# A nanobody on a helix-turn-helix regulator: what each change did at the interface

The nanobody covers two neighboring patches on its target, a helix-turn-helix transcriptional regulator from *Clostridioides*. One patch is a greasy stretch near the end of the chain, rich in aromatic and aliphatic side chains. The other combines a polar, positively charged loop with the helix beside it. Regulators of this family typically bind DNA. The sequence used may be one domain of the full protein.

Target sequence: MKRGEKMNDIKRHKLYELRHKLGITQKNVAENAKISRSSYSLIESGRRNPSVTVAINISKALNVSLEDAFPDEIFFGKNVAI

Starting nanobody sequence: QVQLQESGGGLVQAGGSLRLSCAASGTIFSPSVMGWYRQAPGKEREFVAAIFSDGSTNYADSVKGRFTISRDNAKNTVYLQMNSLKPEDTAVYYCAVRVPTGDPDFYDLYWGQGTQVTVSS

A model of the two together, with the target as the first chain:
Amino acid sequence: MKRGEKMNDIKRHKLYELRHKLGITQKNVAENAKISRSSYSLIESGRRNPSVTVAINISKALNVSLEDAFPDEIFFGKNVAI
Amino acid sequence: QVQLQESGGGLVQAGGSLRLSCAASGTIFSPSVMGWYRQAPGKEREFVAAIFSDGSTNYADSVKGRFTISRDNAKNTVYLQMNSLKPEDTAVYYCAVRVPTGDPDFYDLYWGQGTQVTVSS
């Protein structure tokens, strides 16, 4: 993360809310989703887009459906190929 | 990097047809999903149609039976054939593409600049 980053880095606000409601860390979610903490941080901030598999695993780690964790994700839906 | 060039928008009377095109260029055109979203003034962007790497398609209920998505792999181009157009179809139509990255944790998303479709009654 370089100096001068835009003020609001939390682009996936739903992920932030869900994680804080459970009282767990980014590291905890990342471990359960089988990705690095840095990858999870990039996804939660909106800087990177998760693959479908990673998105499913994050949703499971947060105890919600894919649609609840990623309500506005582009081309997520039935029959999405990885 | 992938660049998307949309074409085929315009003004058409209700009941008419238009064919949108989206030509992809770049080092690798490696499609997992290609498709279209649209946004009318004052409304949220909405899904229209997608075509997946296995050739399967998905459509919004509002366009099923009227719109057909297809692709020409030789030209790296995706098309949206829009028939029986209604004033409610008036929107800016955006092409979007999901491509795999070198990291299986992520995908990259590319958008076109949009093309205006206006359907007059």
């Amino acid at each position: 993360m370089k100096r001068g980053e835009k003020m609001n880095d939390i682009k996936r606000h739903k992920l932030y809310e869900l994680r804080h409601k459970l009282g767990i860390t980014q590291k905890n979610v990342a471990e359960n989703a089988k990705i690095s903490r840095s990858s999870y941080s990039l996804i939660e901030s909106g800087r990177r887009n998760p693959s479908v598999t990673v998105a499913i695993n994050i949703s499971k780690a947060l105890n919600v459906s894919l649609e609840d964790a990623f309500p506005d994700e582009i081309f997520f839906g039935k029959n999405v190929a990885i | 990097q992938v660049q998307l060039q949309e074409s085929g928008g315009g003004l058409v009377q209700a009941g008419g047809s238009l064919r949108l095109s989206c030509a992809a260029s770049g080092t690798i055109f490696s499609p997992s999903v290609m498709g279209w979203y649209r946004q009318a003034p004052g409304k949220e962007r909405e899904f229209v149609a997608a075509i997946f790497s296995d050739g399967s398609t998905n459509y919004a209920d509002s366009v099923k039976g009227r719109f057909t998505i297809s692709r020409d792999n030789a030209k790296n181009t995706v098309y949206l054939q829009m028939n029986s157009l209604k004033p409610e179809d008036t929107a800016v139509y955006y092409c979007a593409v999901r491509v795999p990255t070198g990291d299986p944790d992520f995908y990259d998303l590319y958008w076109g600049q949009g093309t205006q479709v206006t359907v007059s009654s």

Residues are numbered sequentially along each chain, not by an antibody scheme. The structures and binding effects described here are plausible, but all are computed and none was measured.

In the starting design, most of the contacts came from the nanobody's third loop, CDR3. Its Asp105 reached the target's Ile35, Ser39 and Val54, Phe106 lay against the target's Ser39, Ile43 and Arg48, and Asp108 formed a salt bridge with Arg48. The backbones of Asp105 and Tyr107 bonded to those of the target's Ser51 and Asn49. Across the greasy patch, the nanobody's Arg98 lay on the target's Phe76, while Tyr37, Leu109 and Trp111 touched Ile74. This design was the first reference.

## 1. Threonine 101 to aspartate

Round 1 changed threonine 101 to aspartate, in CDR3. The variant was predicted to be a weaker binder, so the starting design stayed the reference. Thr101 had only grazed the target's Arg48, whereas Asp101 formed a salt bridge with it. That gain does not explain the loss. One possibility is that the new charge was largely redundant, because the nanobody's Asp108 already paired with Arg48.

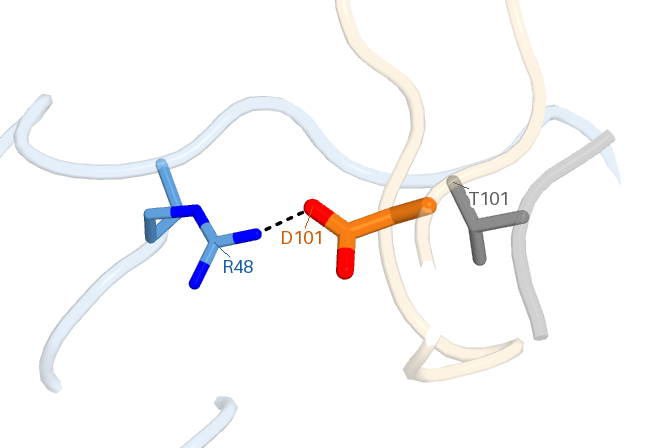
Close-up of threonine 101 to aspartate, with the old side chain in gray, the new one in orange and the target's Arg48 in blue. Each close-up shows one of several predicted models, with close polar atoms joined by dashes; some don't hold up in repeat predictions, and the text doesn't count them.

## 2. Valine 33 to aspartate, tyrosine 107 to serine

Round 2 changed valine 33 to aspartate in CDR1 and tyrosine 107 to serine in CDR3. Together they were predicted to strengthen binding, and the double variant became the reference. Val33 had made no lasting contact; Asp33 lay against the target's Phe76. Tyr107 had rested on the target's Ser51. Ser107 kept the backbone bond to Asn49, and its side chain now bonded to the backbone of Pro50, a role that suits a small polar residue.

The nanobody also settled differently. Its Arg98 paired with the target's Glu73, Trp111 and Gln113 reached Gly4 and Arg3, and Asp105 left Val54. The two changes came together, so neither can be credited alone.

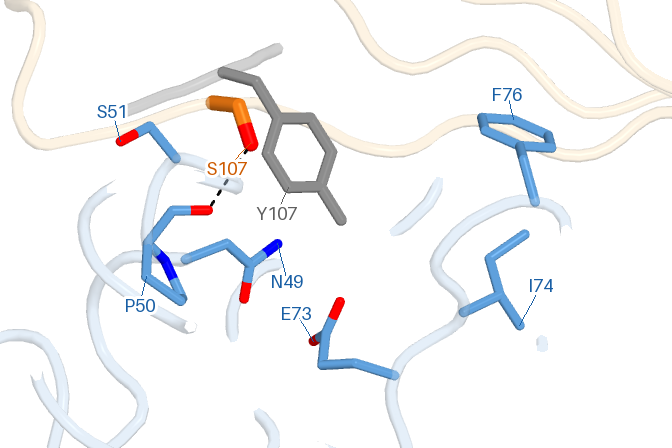
Close-up of tyrosine 107 to serine, with the target's Asn49, Pro50, Ser51, Glu73, Ile74 and Phe76.

## 3. Aspartate 105 to glycine, phenylalanine 106 to tyrosine

Round 3 changed two neighbors in CDR3, aspartate 105 to glycine and phenylalanine 106 to tyrosine. The pair was expected to be a far weaker binder, and the reference stood. Asp105 had touched the target's Ile35 and Ser39 and hydrogen-bonded to Ser39. Gly105 kept only the backbone bond to Ser51, as might be expected of a residue with no side chain to offer.

Tyr106 held all of Phe106's contacts and added a hydrogen bond to Ser39. The backbone bond from the nanobody's Pro104 to Ser51 disappeared. Whether the tyrosine helped or hurt cannot be told from this pair.

## 4. Serine 107 to alanine, aspartate 108 to tyrosine

Round 4 changed serine 107 to alanine and aspartate 108 to tyrosine, both in CDR3. This was predicted to weaken binding, and the reference was kept. Ala107 retained the backbone bond to the target's Asn49 but, having no polar group in its side chain, lost the bond to the backbone of Pro50. Position 108 had no lasting contact in this reference, and tyrosine made none either.

Elsewhere, the nanobody's Arg98 gave up its salt bridge with Glu73 and bonded to the backbone of Pro50, and Gln113 left Arg3. Ala96 and Asp105 gained contacts with Ile74 and Val54, evidently without making up the difference.

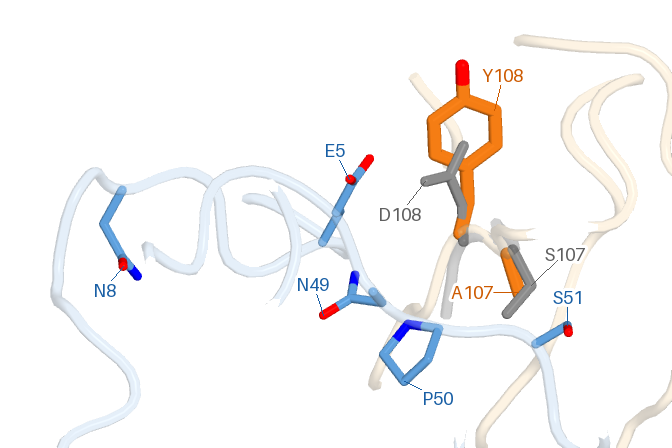
Close-up of serine 107 to alanine and aspartate 108 to tyrosine, with the target's Glu5, Asn8, Asn49, Pro50 and Ser51.

## 5. Arginine 98 to methionine

Round 5 made a single change in CDR3, arginine 98 to methionine. It was predicted to be helpful, and the variant became the reference. Arg98 had formed a salt bridge with the target's Glu73 and a hydrogen bond to the backbone of Ile74. Met98 gave up both and lay against Phe76.

Contacts from the nanobody's Ser107, Trp111 and Gln113 to Pro50, Gly4 and Arg3 also went, so the predicted gain came despite a shorter list of polar contacts. A likely reason is that an uncharged, greasy side chain suits the surroundings of Phe76 better than a charged one.

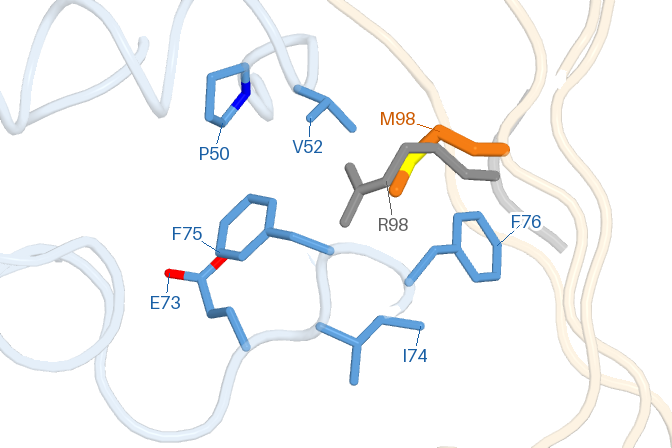
Close-up of arginine 98 to methionine, with the target's Pro50, Val52, Glu73, Ile74, Phe75 and Phe76.

## 6. Proline 104 to alanine, serine 107 to tyrosine

Round 6 changed proline 104 to alanine and serine 107 to tyrosine, which restored the starting residue at 107. The result was predicted to be a weaker binder, and the reference did not move. Ala104 kept the backbone bond to the target's Ser51. Tyr107 kept both the backbone bond to Asn49 and the contact with Ser51.

The nanobody's Met98 and Asp105 even gained contacts, with Ile74 and Val54. Nothing in these contacts explains the decline.

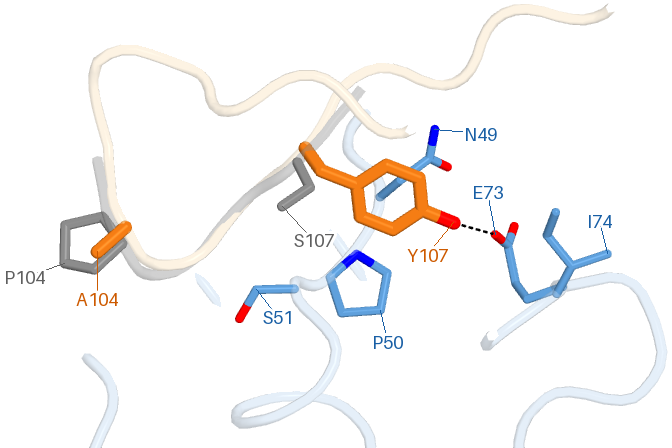
Close-up of proline 104 to alanine and serine 107 to tyrosine, with the target's Asn49, Pro50, Ser51, Glu73 and Ile74.

## 7. Aspartate 105 to serine, phenylalanine 106 to proline

Round 7 changed aspartate 105 to serine and phenylalanine 106 to proline. The pair was predicted to be severely harmful, and the reference remained. Before the change, Asp105 touched the target's Ile35 and Ser39 and bonded to Ser39 and Ser51, while Phe106 covered Ser39, Ile43 and Arg48.

The variant could not be placed reliably on the target, so there are no new contacts to compare. Losing the aromatic ring at 106 may have contributed, but the pair does not separate the two positions.

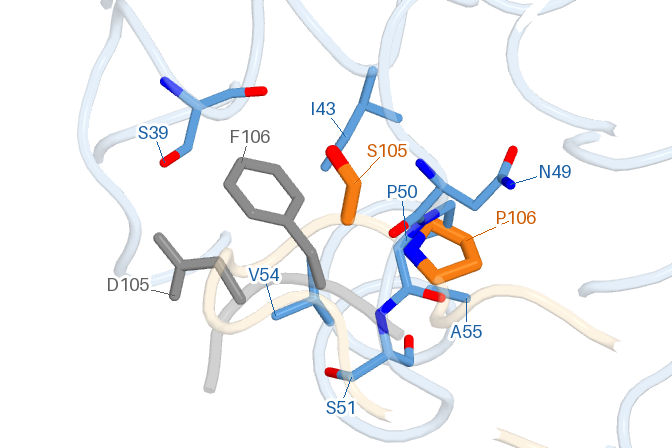
Close-up of aspartate 105 to serine and phenylalanine 106 to proline, the variant laid onto the earlier design's pose, with the target's Ser39, Ile43, Asn49 and Ser51 among the residues drawn.

## 8. Phenylalanine 106 to aspartate, serine 107 to leucine

Round 8 changed phenylalanine 106 to aspartate and serine 107 to leucine. A far weaker binder was expected, and the reference was retained. Asp106 touched only the target's Arg48, losing Ser39 and Ile43; a small charged group is probably a poor match for a greasy isoleucine.

Leu107 kept its contacts and added a second backbone bond to Asn49. Nearby, the nanobody's Asp103 formed a salt bridge with Arg48, but Pro104 lost its bond to Ser51 and Asp105 no longer lay against Ile35 and Ser39.

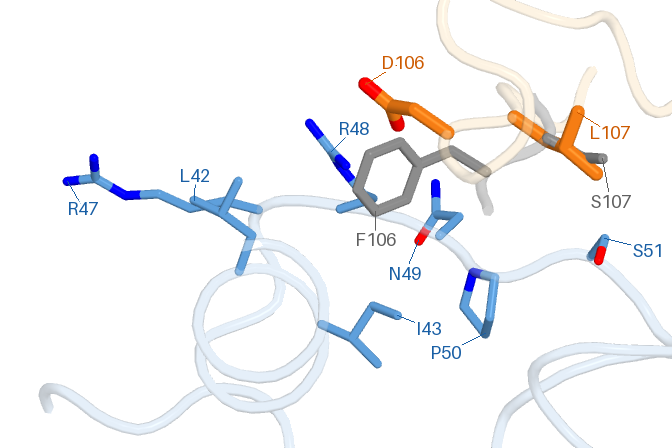
Close-up of phenylalanine 106 to aspartate and serine 107 to leucine, with the target's Leu42, Ile43, Arg48, Asn49 and Ser51 among the residues drawn.

## 9. Phenylalanine 52 to leucine, phenylalanine 106 to glutamate

Round 9 changed phenylalanine 52 to leucine in CDR2 and phenylalanine 106 to glutamate in CDR3. Binding was predicted to weaken greatly, and the reference carried on. Phe52 had rested on the target's Phe76 and Lys78; Leu52 reached only Lys78. Glu106 formed a salt bridge with Arg48 but left Ser39 and Ile43.

The nanobody's Tyr37 also came away from Phe76, and Asn58 lost its hydrogen bond to the backbone of Gly77. The new charge pairing apparently did not repay the lost aromatic contacts, though the share of each change is unknown.

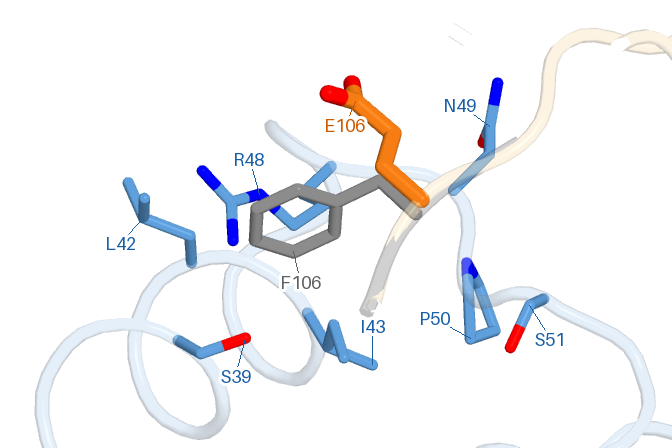
Close-up of phenylalanine 106 to glutamate, with the target's Ser39, Leu42, Ile43, Arg48, Asn49, Pro50 and Ser51.

## 10. Alanine 50 to leucine, alanine 96 to leucine

Round 10 enlarged two small residues, alanine 50 in CDR2 and alanine 96 in CDR3, both to leucine. The variant was expected to bind far more weakly, and the reference was unchanged. Both alanines had lain against the target's Phe76. Leu50 merely brushed it, and Leu96 did not hold on to the target at all.

The nanobody's Asp33 and Tyr37 lost Phe76 as well. New contacts in CDR3, including a salt bridge from Asp108 to Arg48, did not offset this. The extra bulk probably crowded the space around Phe76.

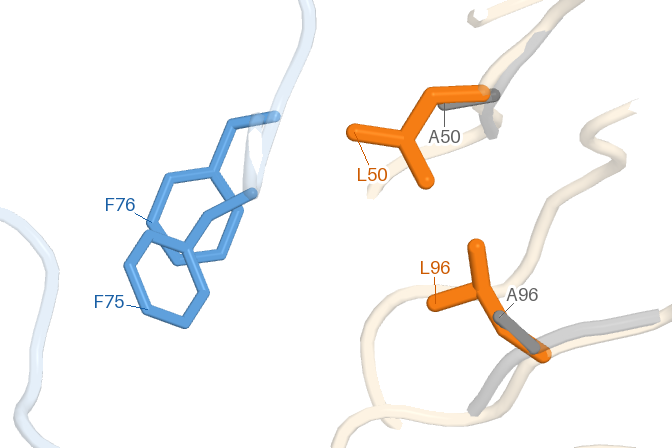
Close-up of alanine 50 to leucine and alanine 96 to leucine, the old binder laid onto the new pose, with the target's Phe75 and Phe76.

## 11. Asparagine 58 to threonine, aspartate 105 to threonine

Round 11 changed asparagine 58 in CDR2 and aspartate 105 in CDR3, both to threonine. This was predicted to be very harmful, and the reference held. The side chain of Asn58 had bonded to the backbone of the target's Phe76 and Gly77. Thr58, which lacks the amide group, only skimmed them.

Thr105 kept Ile35 and the backbone bond to Ser51 and picked up Val54, but lost Ser39 entirely. Either loss could matter, and the pair does not rank them.

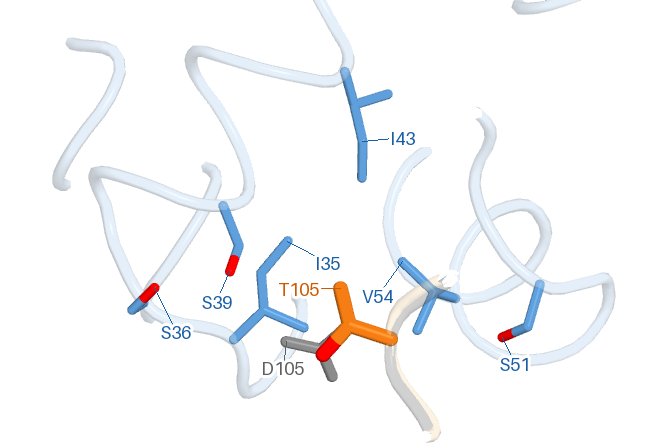
Close-up of aspartate 105 to threonine, with the target's Ile35, Ser36, Ser39, Ile43, Ser51 and Val54.

## 12. Proline 104 to leucine, phenylalanine 106 to leucine

Round 12 changed proline 104 and phenylalanine 106 to leucine. The pair was predicted to weaken binding by a large margin, and the reference persisted. Leu104 lost the backbone bond to the target's Ser51 and barely met that residue. Leu106 kept Ile43 and Arg48 but not Ser39.

Asp105 and Ser107 of the nanobody gained contacts with Val54 and the backbone of Pro50. Leucine is greasy but smaller than phenylalanine and not aromatic, which may be why it covered less.

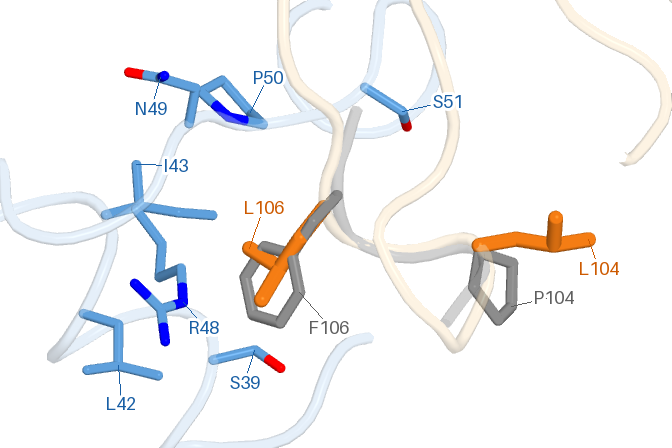
Close-up of proline 104 to leucine and phenylalanine 106 to leucine, with the target's Ser39, Leu42, Ile43, Arg48, Asn49, Pro50 and Ser51.

## 13. Phenylalanine 106 to proline

Round 13 changed phenylalanine 106 to proline and nothing else. The single change was expected to give a far weaker binder, and the reference survived. Pro106 touched the target's Arg48 but neither Ser39 nor Ile43, and the nanobody shifted.

Asp105 exchanged its contacts with Ile35 and Ser39 for hydrogen bonds to Ser51, Asp108 bonded to Asn49, and Pro104 lost Ser51. Here the predicted loss belongs to position 106 alone, and the missing aromatic ring is the likeliest reason.

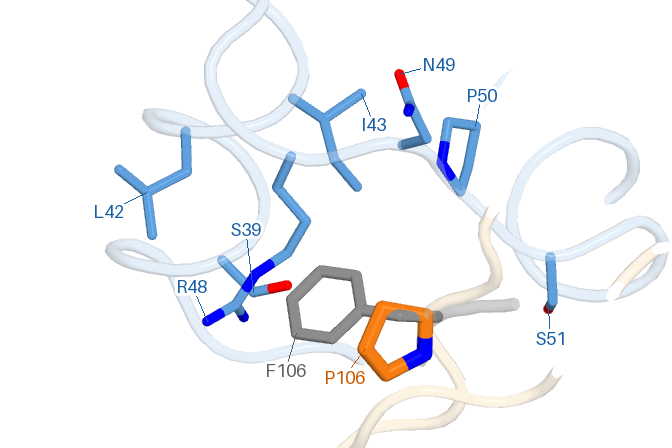
Close-up of phenylalanine 106 to proline, with the target's Ser39, Leu42, Ile43, Arg48, Asn49, Pro50 and Ser51.

## 14. Aspartate 33 to tryptophan, methionine 34 to tryptophan

Round 14 changed aspartate 33 and methionine 34, both in CDR1, to tryptophan. Together they were predicted to be strongly harmful, and the reference was not replaced. Asp33 had lain on the target's Phe76; Trp33 moved to Ile74. Met34 had only grazed Phe76, and Trp34 found no contact.

The pose shifted, and the nanobody's Tyr37 and Phe47 both lost Phe76. Two such bulky side chains probably could not fit without pushing the neighboring residues away.

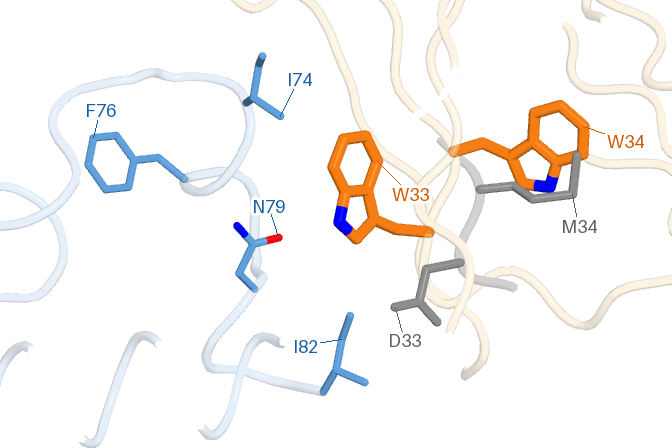
Close-up of aspartate 33 to tryptophan and methionine 34 to tryptophan, with the target's Ile74, Phe76, Asn79 and Ile82.

## 15. Alanine 50 to arginine, phenylalanine 106 to methionine

Round 15 changed alanine 50 to arginine and phenylalanine 106 to methionine. A much weaker binder was expected, and the reference stayed in place. Ala50 had rested on the target's Phe76, and Phe106 on Ser39, Ile43 and Arg48.

No trustworthy placement of the variant emerged, so its contacts cannot be read. A long, charged arginine seems ill suited to a spot where a small alanine met an aromatic ring, but the methionine may share the blame.

## 16. Proline 100 to serine, threonine 101 to aspartate

Round 16 changed proline 100 to serine and threonine 101 to aspartate, in CDR3. The pair was predicted to strengthen binding and became the reference. Position 100 made no lasting contact before or after. Asp101 formed a salt bridge with the target's Arg48, as it had in round 1, where the outcome was the opposite.

The setting now differed: the nanobody's Asp108 no longer paired with Arg48, which may have left that charge free for Asp101. Phe106 also gained Leu42, and Asp108 bonded to Asn49. The contribution of Ser100 remains unknown.

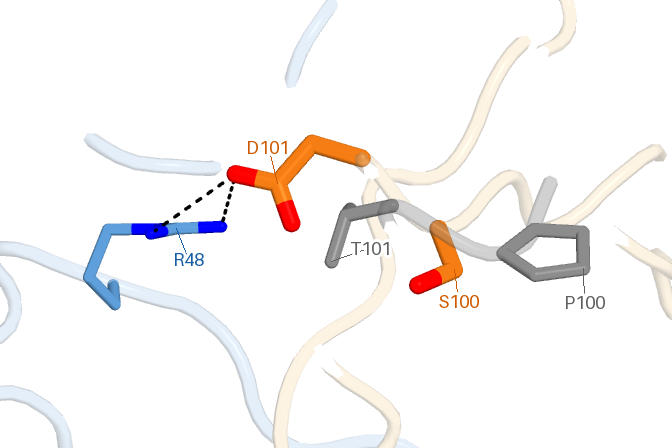
Close-up of proline 100 to serine and threonine 101 to aspartate, with the target's Arg48.

## 17. Proline 104 to alanine, serine 107 to tyrosine

Round 17 repeated the changes of round 6, proline 104 to alanine and serine 107 to tyrosine, on the newer reference. They were predicted to be harmful again, this time by a large margin, and the reference was kept. Both residues preserved their contacts with the target's Asn49 and Ser51.

Around them, Met98 gained Ile74, while Phe106 and Asp108 of the nanobody lost Asn49. Those modest losses hardly account for so large a predicted drop.

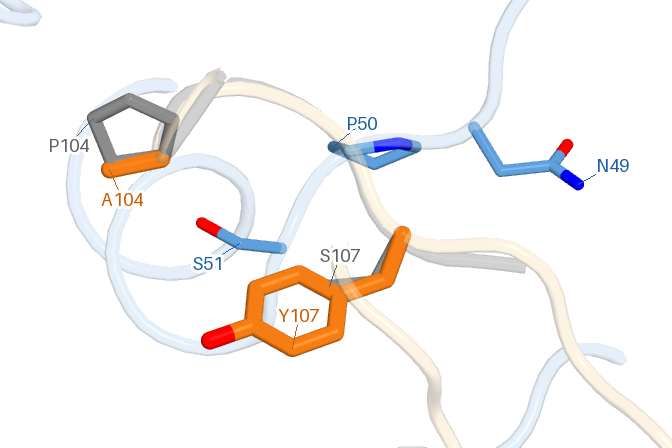
Close-up of proline 104 to alanine and serine 107 to tyrosine, with the target's Asn49, Pro50 and Ser51.

## 18. Glycine 35 to arginine, alanine 96 to glutamine

Round 18 changed glycine 35 to arginine in CDR1 and alanine 96 to glutamine in CDR3. The variant was expected to be a far weaker binder, and the reference went on unchanged. Arg35 made only glancing contact with the target's Val52, Phe75 and Phe76. Gln96 exchanged Ala96's contact with Phe76 for a hydrogen bond to the backbone of Ile74.

The pose moved, and the nanobody's Asp33, Ala50 and Phe52 all lost Phe76. Larger, polar side chains probably disturbed this closely packed area.

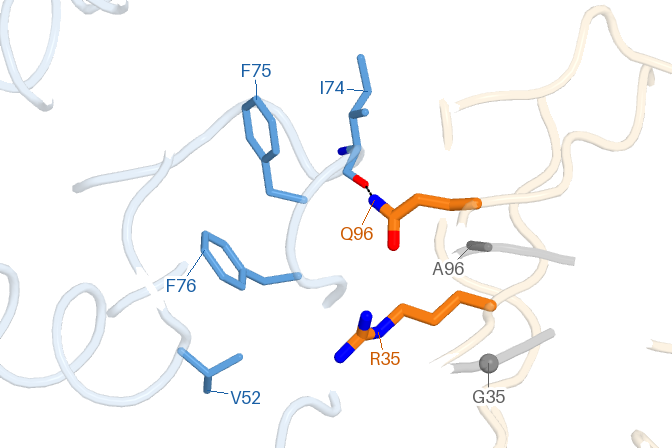
Close-up of glycine 35 to arginine and alanine 96 to glutamine, with the target's Val52, Ile74, Phe75 and Phe76.

## 19. Phenylalanine 106 to glycine, serine 107 to aspartate

Round 19 changed phenylalanine 106 to glycine and serine 107 to aspartate. Binding was predicted to weaken greatly, and the reference was left as it was. Phe106 had covered the target's Ser39, Leu42, Ile43, Arg48 and Asn49. Gly106, with no side chain, kept only a backbone bond to Arg48.

Asp107 held the backbone bond to Asn49 but lost Ser51. The nanobody shifted, giving Tyr37 and Arg45 new contacts with Glu73 and Asp9, while Pro104 lost Ser51 and Asp108 lost Asn49.

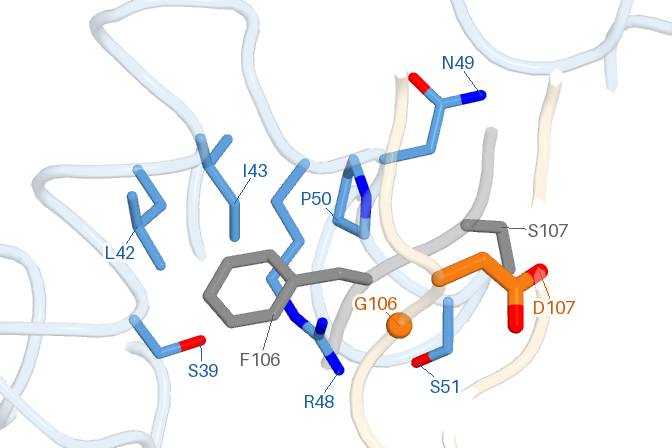
Close-up of phenylalanine 106 to glycine and serine 107 to aspartate, with the target's Ser39, Leu42, Ile43, Arg48, Asn49, Pro50 and Ser51.

## The best design

The reference set in round 16 was the best overall. It carried Asp33, Met98, Ser100, Asp101 and Ser107, and was predicted to bind far more strongly than the starting design.

Final nanobody sequence: QVQLQESGGGLVQAGGSLRLSCAASGTIFSPSDMGWYRQAPGKEREFVAAIFSDGSTNYADSVKGRFTISRDNAKNTVYLQMNSLKPEDTAVYYCAVMVSDGDPDFSDLYWGQGTQVTVSS

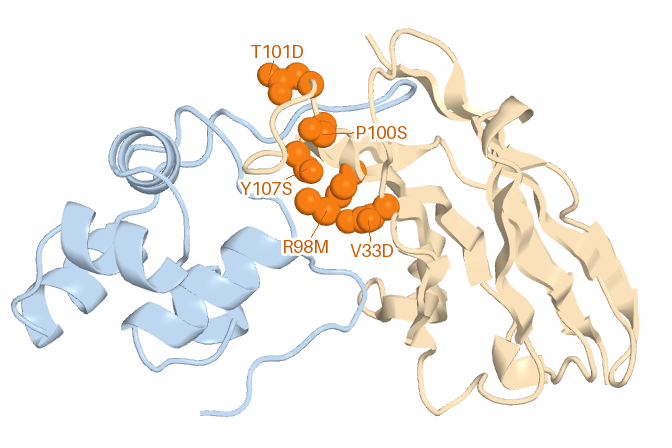
The whole final complex, with the target in pale blue, the binder in pale orange and the side chains that differ from the start as orange spheres.

## What this target wants from a binder

The predictions favor a large aromatic side chain at position 106, set against the target's Ser39, Leu42, Ile43, Arg48 and Asn49. Every replacement tried there came with a large predicted loss. Only proline was tested alone, so the case is firmest for proline. Tyrosine, which kept the contacts, was only tested beside a change at 105.

Next to it, aspartate at 105 is favored for its reach to Ile35 and Ser39, though glycine, serine and threonine were all tried with a second change. Position 107 looks best as a small polar serine. Variants with tyrosine, alanine, leucine or aspartate there all fared worse, but always with a partner change. Proline at 104 is worth keeping, with the same caution.

Around Phe76, the predictions favor a close-fitting, mostly uncharged surface. Methionine at 98 has the clearest support, since it was tested alone. Small alanines at 50 and 96, phenylalanine at 52 and asparagine at 58 belong to the same surface, and the paired changes that disturbed them were all predicted to be harmful. Aspartate at 33 is compatible with this patch; tryptophans at 33 and 34 together were not.

Acids facing Arg48 call for judgment. Aspartate at 101 was predicted to hurt in the starting design and to help, alongside serine 100, once Asp108 had let go of Arg48. A new salt bridge is therefore no guarantee of a gain, least of all when it replaces the aromatic ring at 106. The main things to avoid are losing that ring, and placing bulk or charge where small residues meet Phe76.